# Fitting a Helical Minibinder to a YbjQ Family Protein

A lone tryptophan sits in a loop of the YbjQ family protein from uncultured Litoreibacter sp., in a site that also includes a phenylalanine-rich helix and the edge of a strand. A script made swaps in an 88-residue minibinder against this site, building each variant on the best design so far, called the working design. All structures and outcomes here were computed, and none rests on a measured affinity.

Target sequence: MIISTTHSIENRPITTYHGLVFSEVVMGSNFMRDIIVRFTDFFGGRSGQIEWKLNQAREIALKDIREKAQKAGGNAIVGVQVLSGGGRMISVSIQGTAVTVDAAK

Starting binder sequence: SIEELIKLFYRLIKEVKNGKVSAISAYLLLYSLVERAMNNKNISPEFKKLLKEYKARLNKFKDKIDPDGVVALITDFIEILKEIMKNQ

This is the structural model for those sequences.
């Protein structure tokens, strides 16, 4: 499956728009931090810090939107964006438009 | 205490079921906790064995992360915690 940040794929016309595909990982909610703190108090042994692996989160989110696009009947995702939210809750989200693109030429 | 931690994991199940916590976020939380515990030299061999088997399930699950599957994974993690609590 082709995944691109561009809104089109050179020489492969879009024949069908299947709609938005979206995946979000919420990082650092107060509730989830409470779990981390309590777990660390009992099992952690070292500093109480558990690092969120942004690369792992992004990789899983990309896989998720690829599977959603495939279920929708798409062979590509265009206009892919990685979005980050701030404030009390930090989130990483990936979105794009699932499409069917024709064969090259 | 472990009892308080178990209560928080039961709440996590509720939050995943009602959509307030995504399956991917809950999966990543579980993965991070298991990795941290397995890197702790002071955990018992019994706990380490349980975590190793659980981590193998997490690795198989990463290919299809969904709410029902994550609820099952959290439930199994709660059972591991209960087993460890018997020795405390």

## 1. I24P

Binder Ile24, early in helix 2, lay against target Val25, Ile60 and Asp64. When I24P was introduced, the predicted verdict for binding was a large improvement, and this became the working design.

Proline kept target Ile60 and Asp64, while binder Leu28, Leu29 and Ser32 gained target Gln56, Met27 and Trp52, respectively. Proline often suits the start of a helix and may have seated this one better.

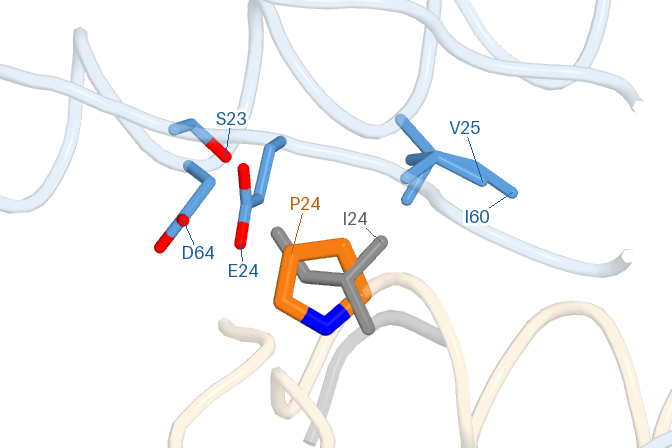
I24P beside target Val25, Ile60 and Asp64, with the old side chain gray, the new one orange and target residues blue. Here and below, any dashes link polar atoms that lie close in one sampled model; the text follows the consensus of the predictions, so the two can differ.

## 2. L28K+L33W

Binder Leu28 touched target Met27, Trp52, Gln56, Ala57 and Ile60, and binder Leu33 touched target Ile36 and Phe39. Here is what the pair did: it sharply lowered predicted affinity.

The binder could no longer be placed reliably. A charge in a largely nonpolar patch, an oversized ring, or both may have been responsible.

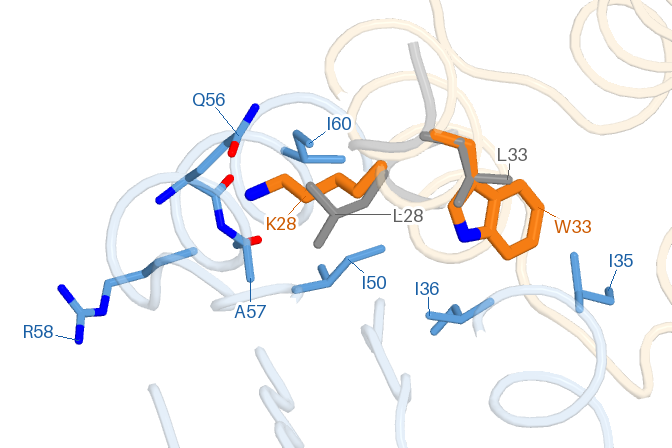
L28K+L33W laid onto the earlier design's pose, near target Ile36, Gln56 and Ile60.

## 3. L8F+R36Q

Binder Leu8 met target Asp34, Ile35 and Arg38. Binder Arg36 lay along target Gly44 and Ile50 and hydrogen-bonded to the Gln49 backbone. Compared with the working design, this variant was a weaker predicted binder.

Phenylalanine added target Phe31, and glutamine bonded to target Thr40 and the Gly44 backbone instead of Gln49. Losing a positive charge beside the loop's carbonyls may have hurt, although neither swap was tested alone.

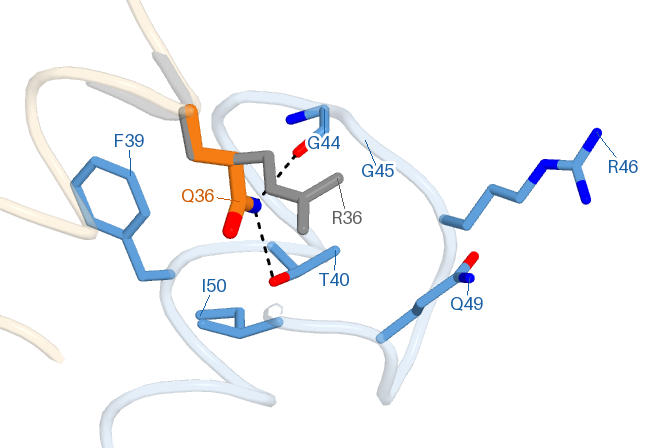
R36Q with target Thr40, Gly44, Gln49 and Ile50.

## 4. S25T+K62I

Binder Ser25 hydrogen-bonded to the backbone of target Val26, and binder Lys62 sat near the like charge of target Lys63. With both swaps introduced, the computed verdict was essentially no change, so neither was kept.

Threonine, which also carries a hydroxyl, preserved the bond. Isoleucine only grazed target Lys63, and removing the charge brought no evident benefit.

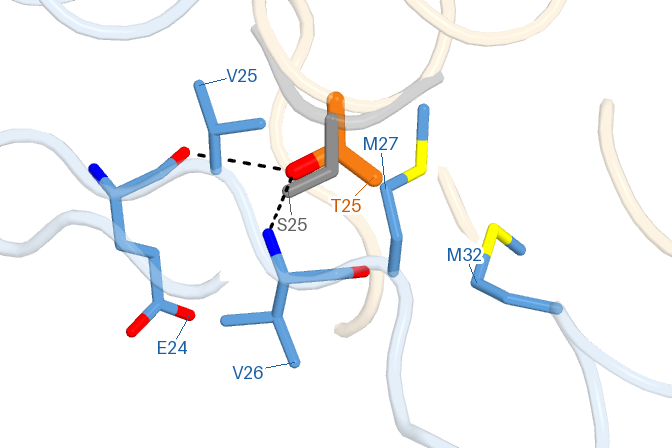
S25T beside target Glu24, Val25 and Val26.

## 5. R11E+D66T

Binder Arg11 rested on target Phe31, while binder Asp66 scarcely reached target Lys71. These swaps left predicted affinity about the same and were set aside.

Glutamate still rested on the ring, and threonine made no lasting contact. Neither original charge seemed essential.

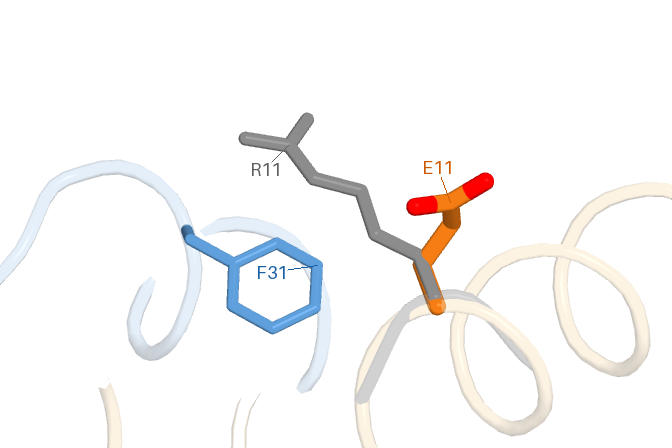
R11E against target Phe31.

## 6. Y31M+L33F

In helix 2, binder Tyr31 touched target Gln56, and binder Leu33 touched target Ile36 and Phe39. The variant was predicted to bind about as well as the working design, which stayed in place.

Methionine lost steady contact, while phenylalanine added target Ile35 and Ile50. Gains and losses may have cancelled.

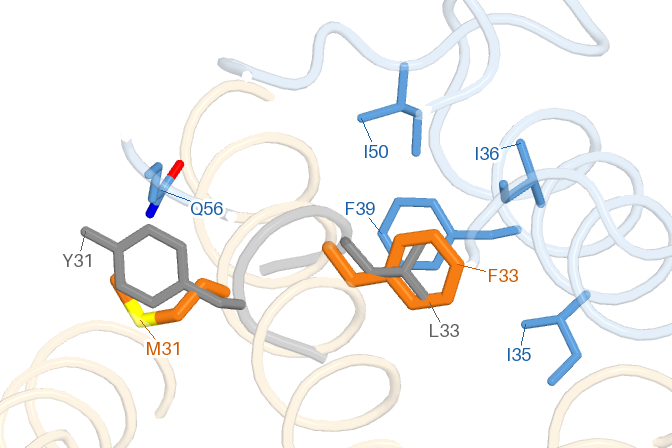
Y31M+L33F with target Ile35, Ile36, Phe39, Ile50 and Gln56.

## 7. S22A+S25A

Binder Ser22 and Ser25 hydrogen-bonded to the target strand's backbone at Glu24 and Val26, respectively. When both became alanine, the predicted verdict was severe impairment.

Both bonds vanished, and helix 2 lost contacts with target Asp64, Met27 and Trp52. The hydroxyls, singly or together, probably held the binder in register with the strand.

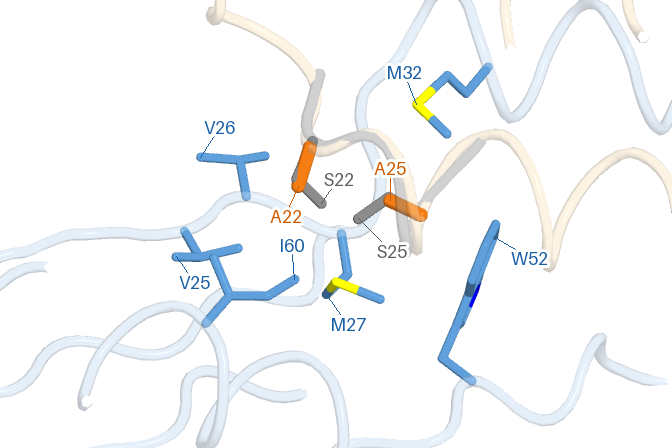
S22A+S25A near target Val25, Val26 and Met27, with the old binder laid onto the new pose.

## 8. L28F+S32K

Binder Leu28 occupied the patch around target Trp52 and Ile60, and binder Ser32, one turn along, touched the same tryptophan. Here is what the pair did: it raised predicted affinity, and both swaps joined the working design.

Phenylalanine kept leucine's partners and added target Val25. Lysine stretched across target Ile50 and Trp52, hydrogen-bonding to Gln56 and the Glu51 backbone. Fuller packing, the new bonds, or both could explain the gain.

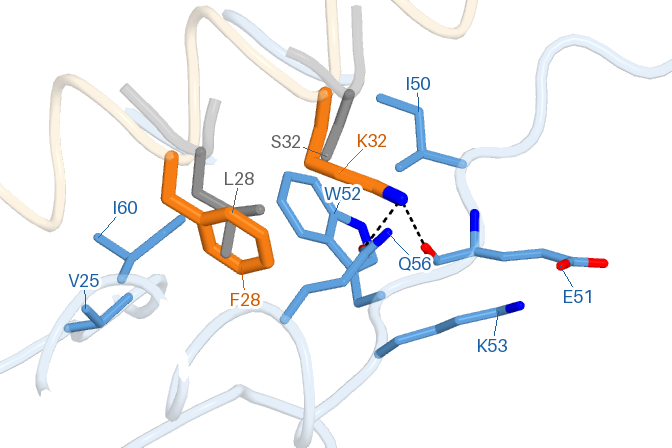
L28F+S32K among target Val25, Ile50, Glu51, Trp52 and Gln56.

## 9. L5R

Binder Leu5, in helix 1, nestled against target Ile35 and Phe39. As a variant of the working design, L5R was a weaker predicted binder.

Arginine left both partners for target Phe42 and Arg38, bonding to the latter's backbone. That bond apparently did not repay the lost hydrophobic fit.

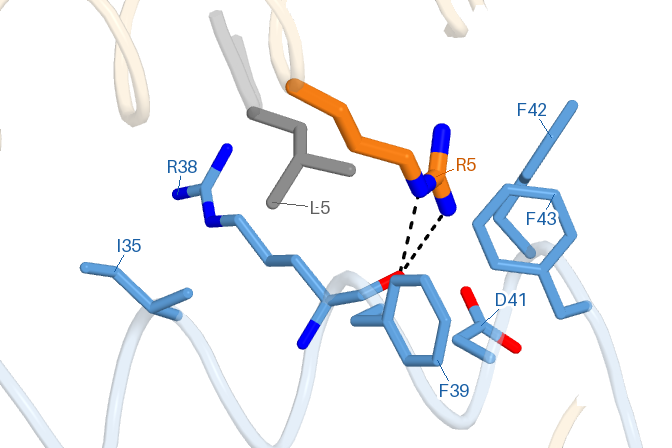
L5R with target Ile35, Arg38, Phe39 and Phe42.

## 10. F28M

Binder Phe28 spanned target Val25, Met27, Trp52, Gln56, Ala57 and Ile60. When F28M was introduced, the computed verdict for binding was impairment.

Methionine reached all of these except Val25, as leucine had. This single swap suggested that the broad, rigid ring was useful in its own right.

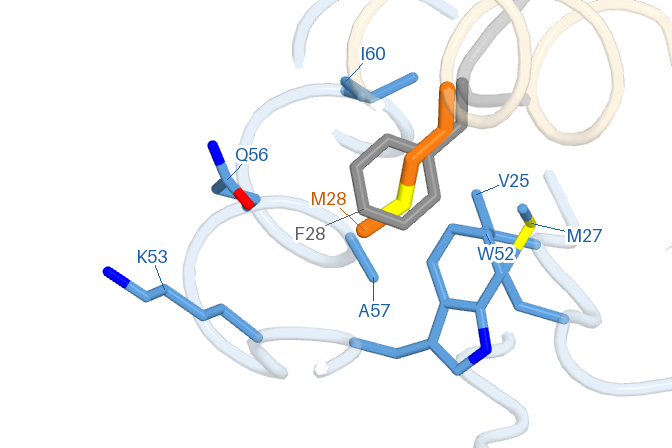
F28M among target Val25, Met27, Trp52 and Ile60.

## 11. S22G+L29Y

Binder Ser22 bonded to the target Glu24 backbone, and binder Leu29 sat among target Met27, Met32, Ile35 and Ile36. Together these swaps greatly lowered predicted affinity.

Glycine made no stable contact. Tyrosine bonded to the target Val26 backbone but kept only Met32 of leucine's partners. Either the missing serine bond or the disrupted nonpolar cluster could have been costly.

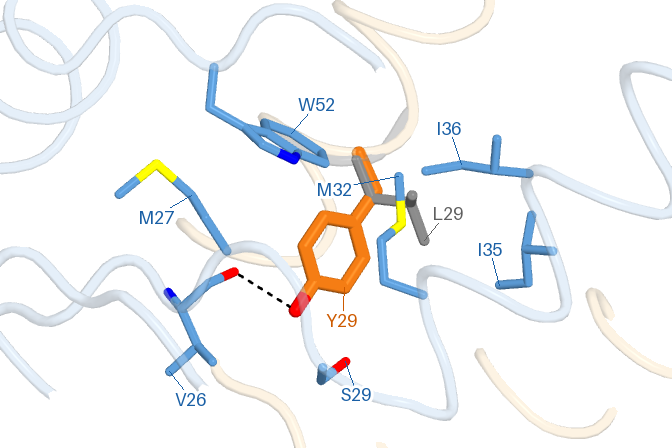
L29Y with target Val26, Met27, Met32, Ile35 and Ile36.

## 12. L8N+S25N

Binder Leu8 touched target Asp34 and Ile35, while binder Ser25 bonded to target Val26. Relative to the working design, this variant was expected to bind more weakly.

Binder Asn8 hydrogen-bonded to target Asp34 and still touched Ile35, and binder Asn25 kept the strand bond. These contacts did not readily explain the decline.

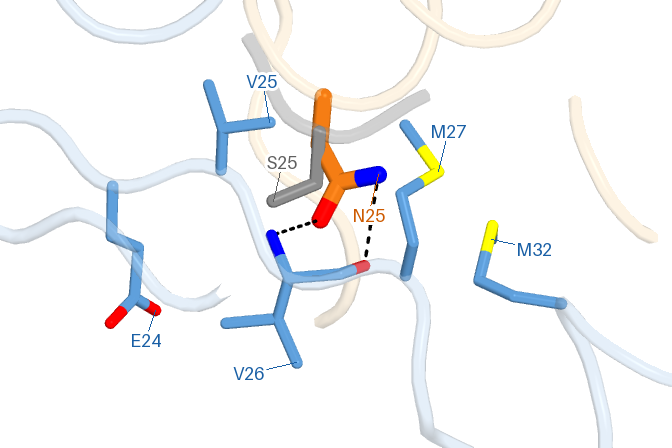
S25N beside target Val25 and Val26.

## 13. L12A+R36I

Binder Leu12 bridged target Phe31 and Ile35, and binder Arg36 bonded to target Ser47 and the Gly44 and Gln49 backbones. With both swaps introduced, the predicted verdict was impairment.

Alanine fell short of target Ile35. Isoleucine leaned on target Phe39, Thr40 and Ile50, but its side chain could not hydrogen-bond to the loop. Either loss may have mattered.

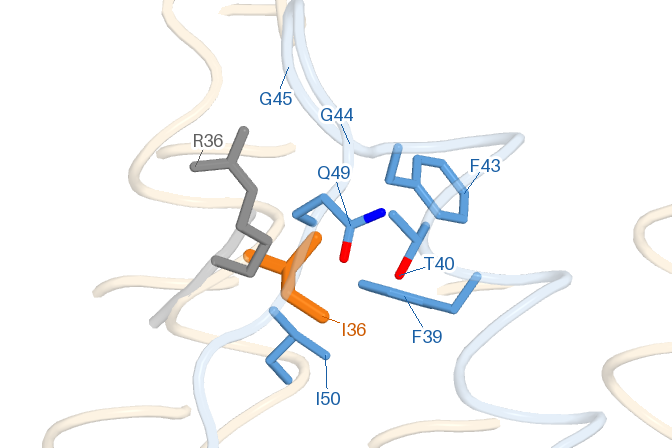
R36I with target Phe39, Thr40, Gly44 and Ile50.

## 14. S1F+F47W

Binder Ser1 only brushed target Arg38 and Phe42, while binder Phe47, in helix 3, met target Phe43. Here is what the pair did: it lowered modelled affinity.

The new phenylalanine found no steady partner, and tryptophan shifted to target Phe42. The larger ring may have fitted poorly, though its effect was not isolated.

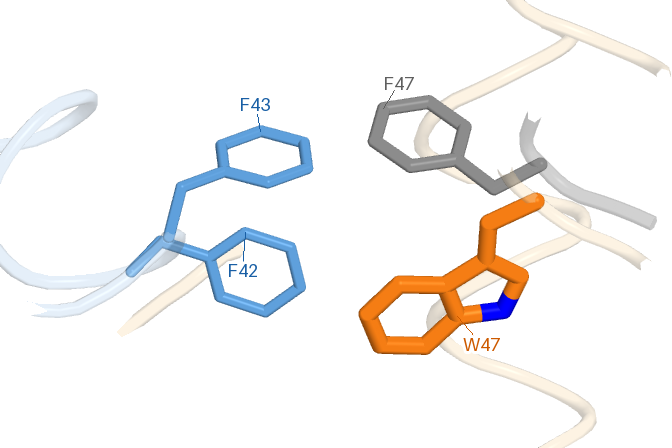
F47W beside target Phe42 and Phe43.

## 15. K62Q

Binder Lys62, in helix 3, still faced target Lys63. As a variant of the working design, K62Q was predicted to be about equally effective and was not kept.

Glutamine replaced the like-charge pairing with a hydrogen bond to that lysine. As in variant 4, the repulsion seemed unimportant, perhaps because water screened it.

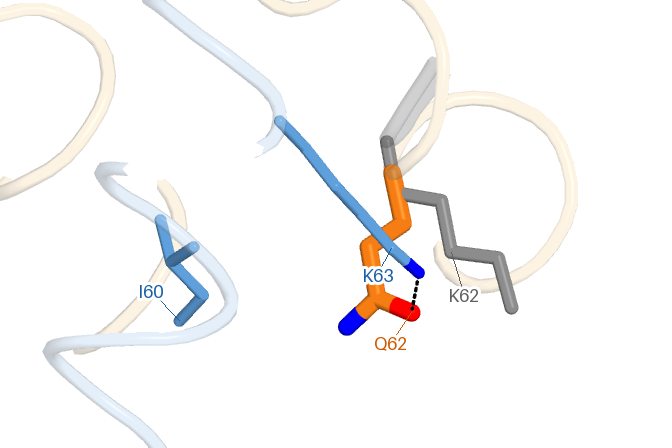
K62Q near target Ile60 and Lys63.

## 16. L5M+F77Y

Binder Leu5 touched target Ile35 and Phe39, and binder Phe77 reached the same phenylalanine from helix 4. When both were swapped, the computed verdict was impairment.

Methionine lay against target Arg38, Phe39, Phe42 and Phe43, and tyrosine stayed on Phe39. Methionine's flexibility or a hydroxyl in nonpolar surroundings may have been unfavorable, but the contacts left the cause open.

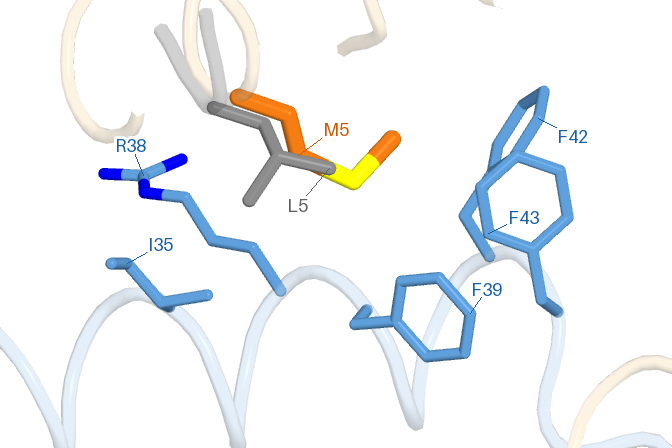
L5M with target Ile35, Arg38, Phe39, Phe42 and Phe43.

## 17. E15R+R36K

Binder Glu15 rested on target Phe31, and binder Arg36 bonded to target Gly44, Ser47 and Gln49. These swaps raised predicted affinity, and both entered the working design.

Binder Arg15 stayed on the ring. Lysine lay along target Gly44, Gly48 and Ile50, keeping only the Gln49 backbone bond. It may have suited the loop while preserving the charge, but the contacts did not show which swap helped.

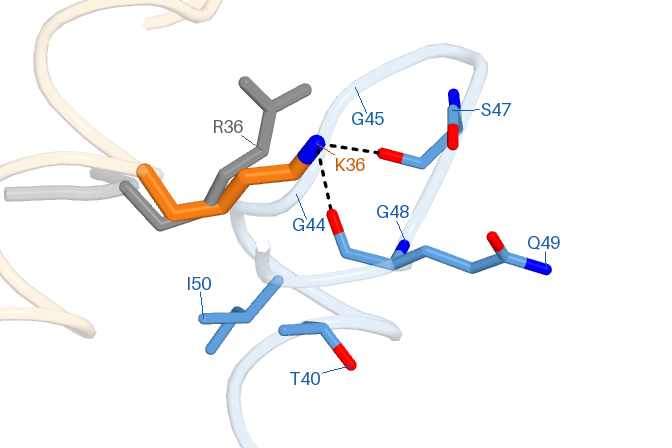
R36K beside target Gly44, Gly48, Gln49 and Ile50.

## 18. L12A+I43M

Binder Leu12 contacted target Phe31 and Ile35, while binder Ile43, in a loop, hardly reached target Phe43. Compared with the working design, this variant was a weaker predicted binder.

Methionine settled against target Phe43, but alanine again lost Ile35, and binder Leu29 lost target Met27 and Met32. A second decline involving L12A pointed to the shortened side chain without proving it responsible.

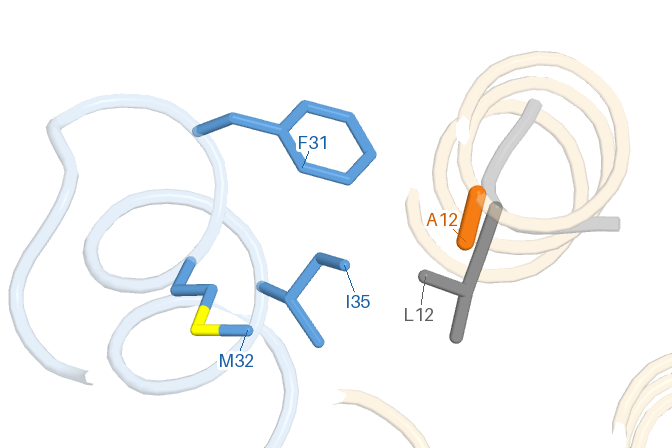
L12A with target Phe31, Met32 and Ile35.

## The final design and what the target wants

The best design was variant 17, carrying E15R+I24P+L28F+S32K+R36K. It was predicted to bind far better than the starting design, and its interface was modelled with confidence.

Final binder sequence: SIEELIKLFYRLIKRVKNGKVSAPSAYFLLYKLVEKAMNNKNISPEFKKLLKEYKARLNKFKDKIDPDGVVALITDFIEILKEIMKNQ

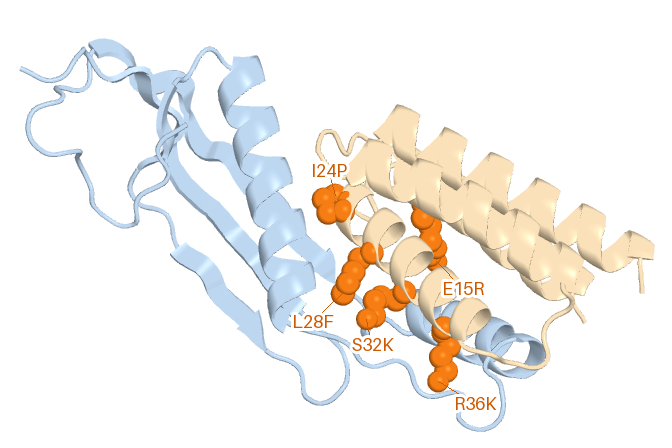
The final complex, with the target pale blue, the binder pale orange and the side chains that differ from the start as orange spheres.

The predictions favored an interface built around binder helix 2: proline at 24, an aromatic ring at 28 reaching from target Val25 to Trp52, and leucine at 29 in the neighboring hydrophobic cluster. Lysines at binder positions 32 and 36 supplied long chains with hydrogen-bonding tips for the target loop, although each arrived with another swap. Small hydroxyl side chains at binder positions 22 and 25 suited the strand edge, and binder Leu5, Leu8, Leu12, Phe47 and Phe77 covered the target's phenylalanine-rich helix.

The predictions disfavored arginine at binder position 5 and methionine at 28. Paired swaps also argued, less directly, against removing the strand-binding hydroxyls, charging position 28, shortening 12, enlarging 29 or 47, or making 36 neutral. Charge changes at binder positions 11, 62 and 66 offered no clear predicted gain.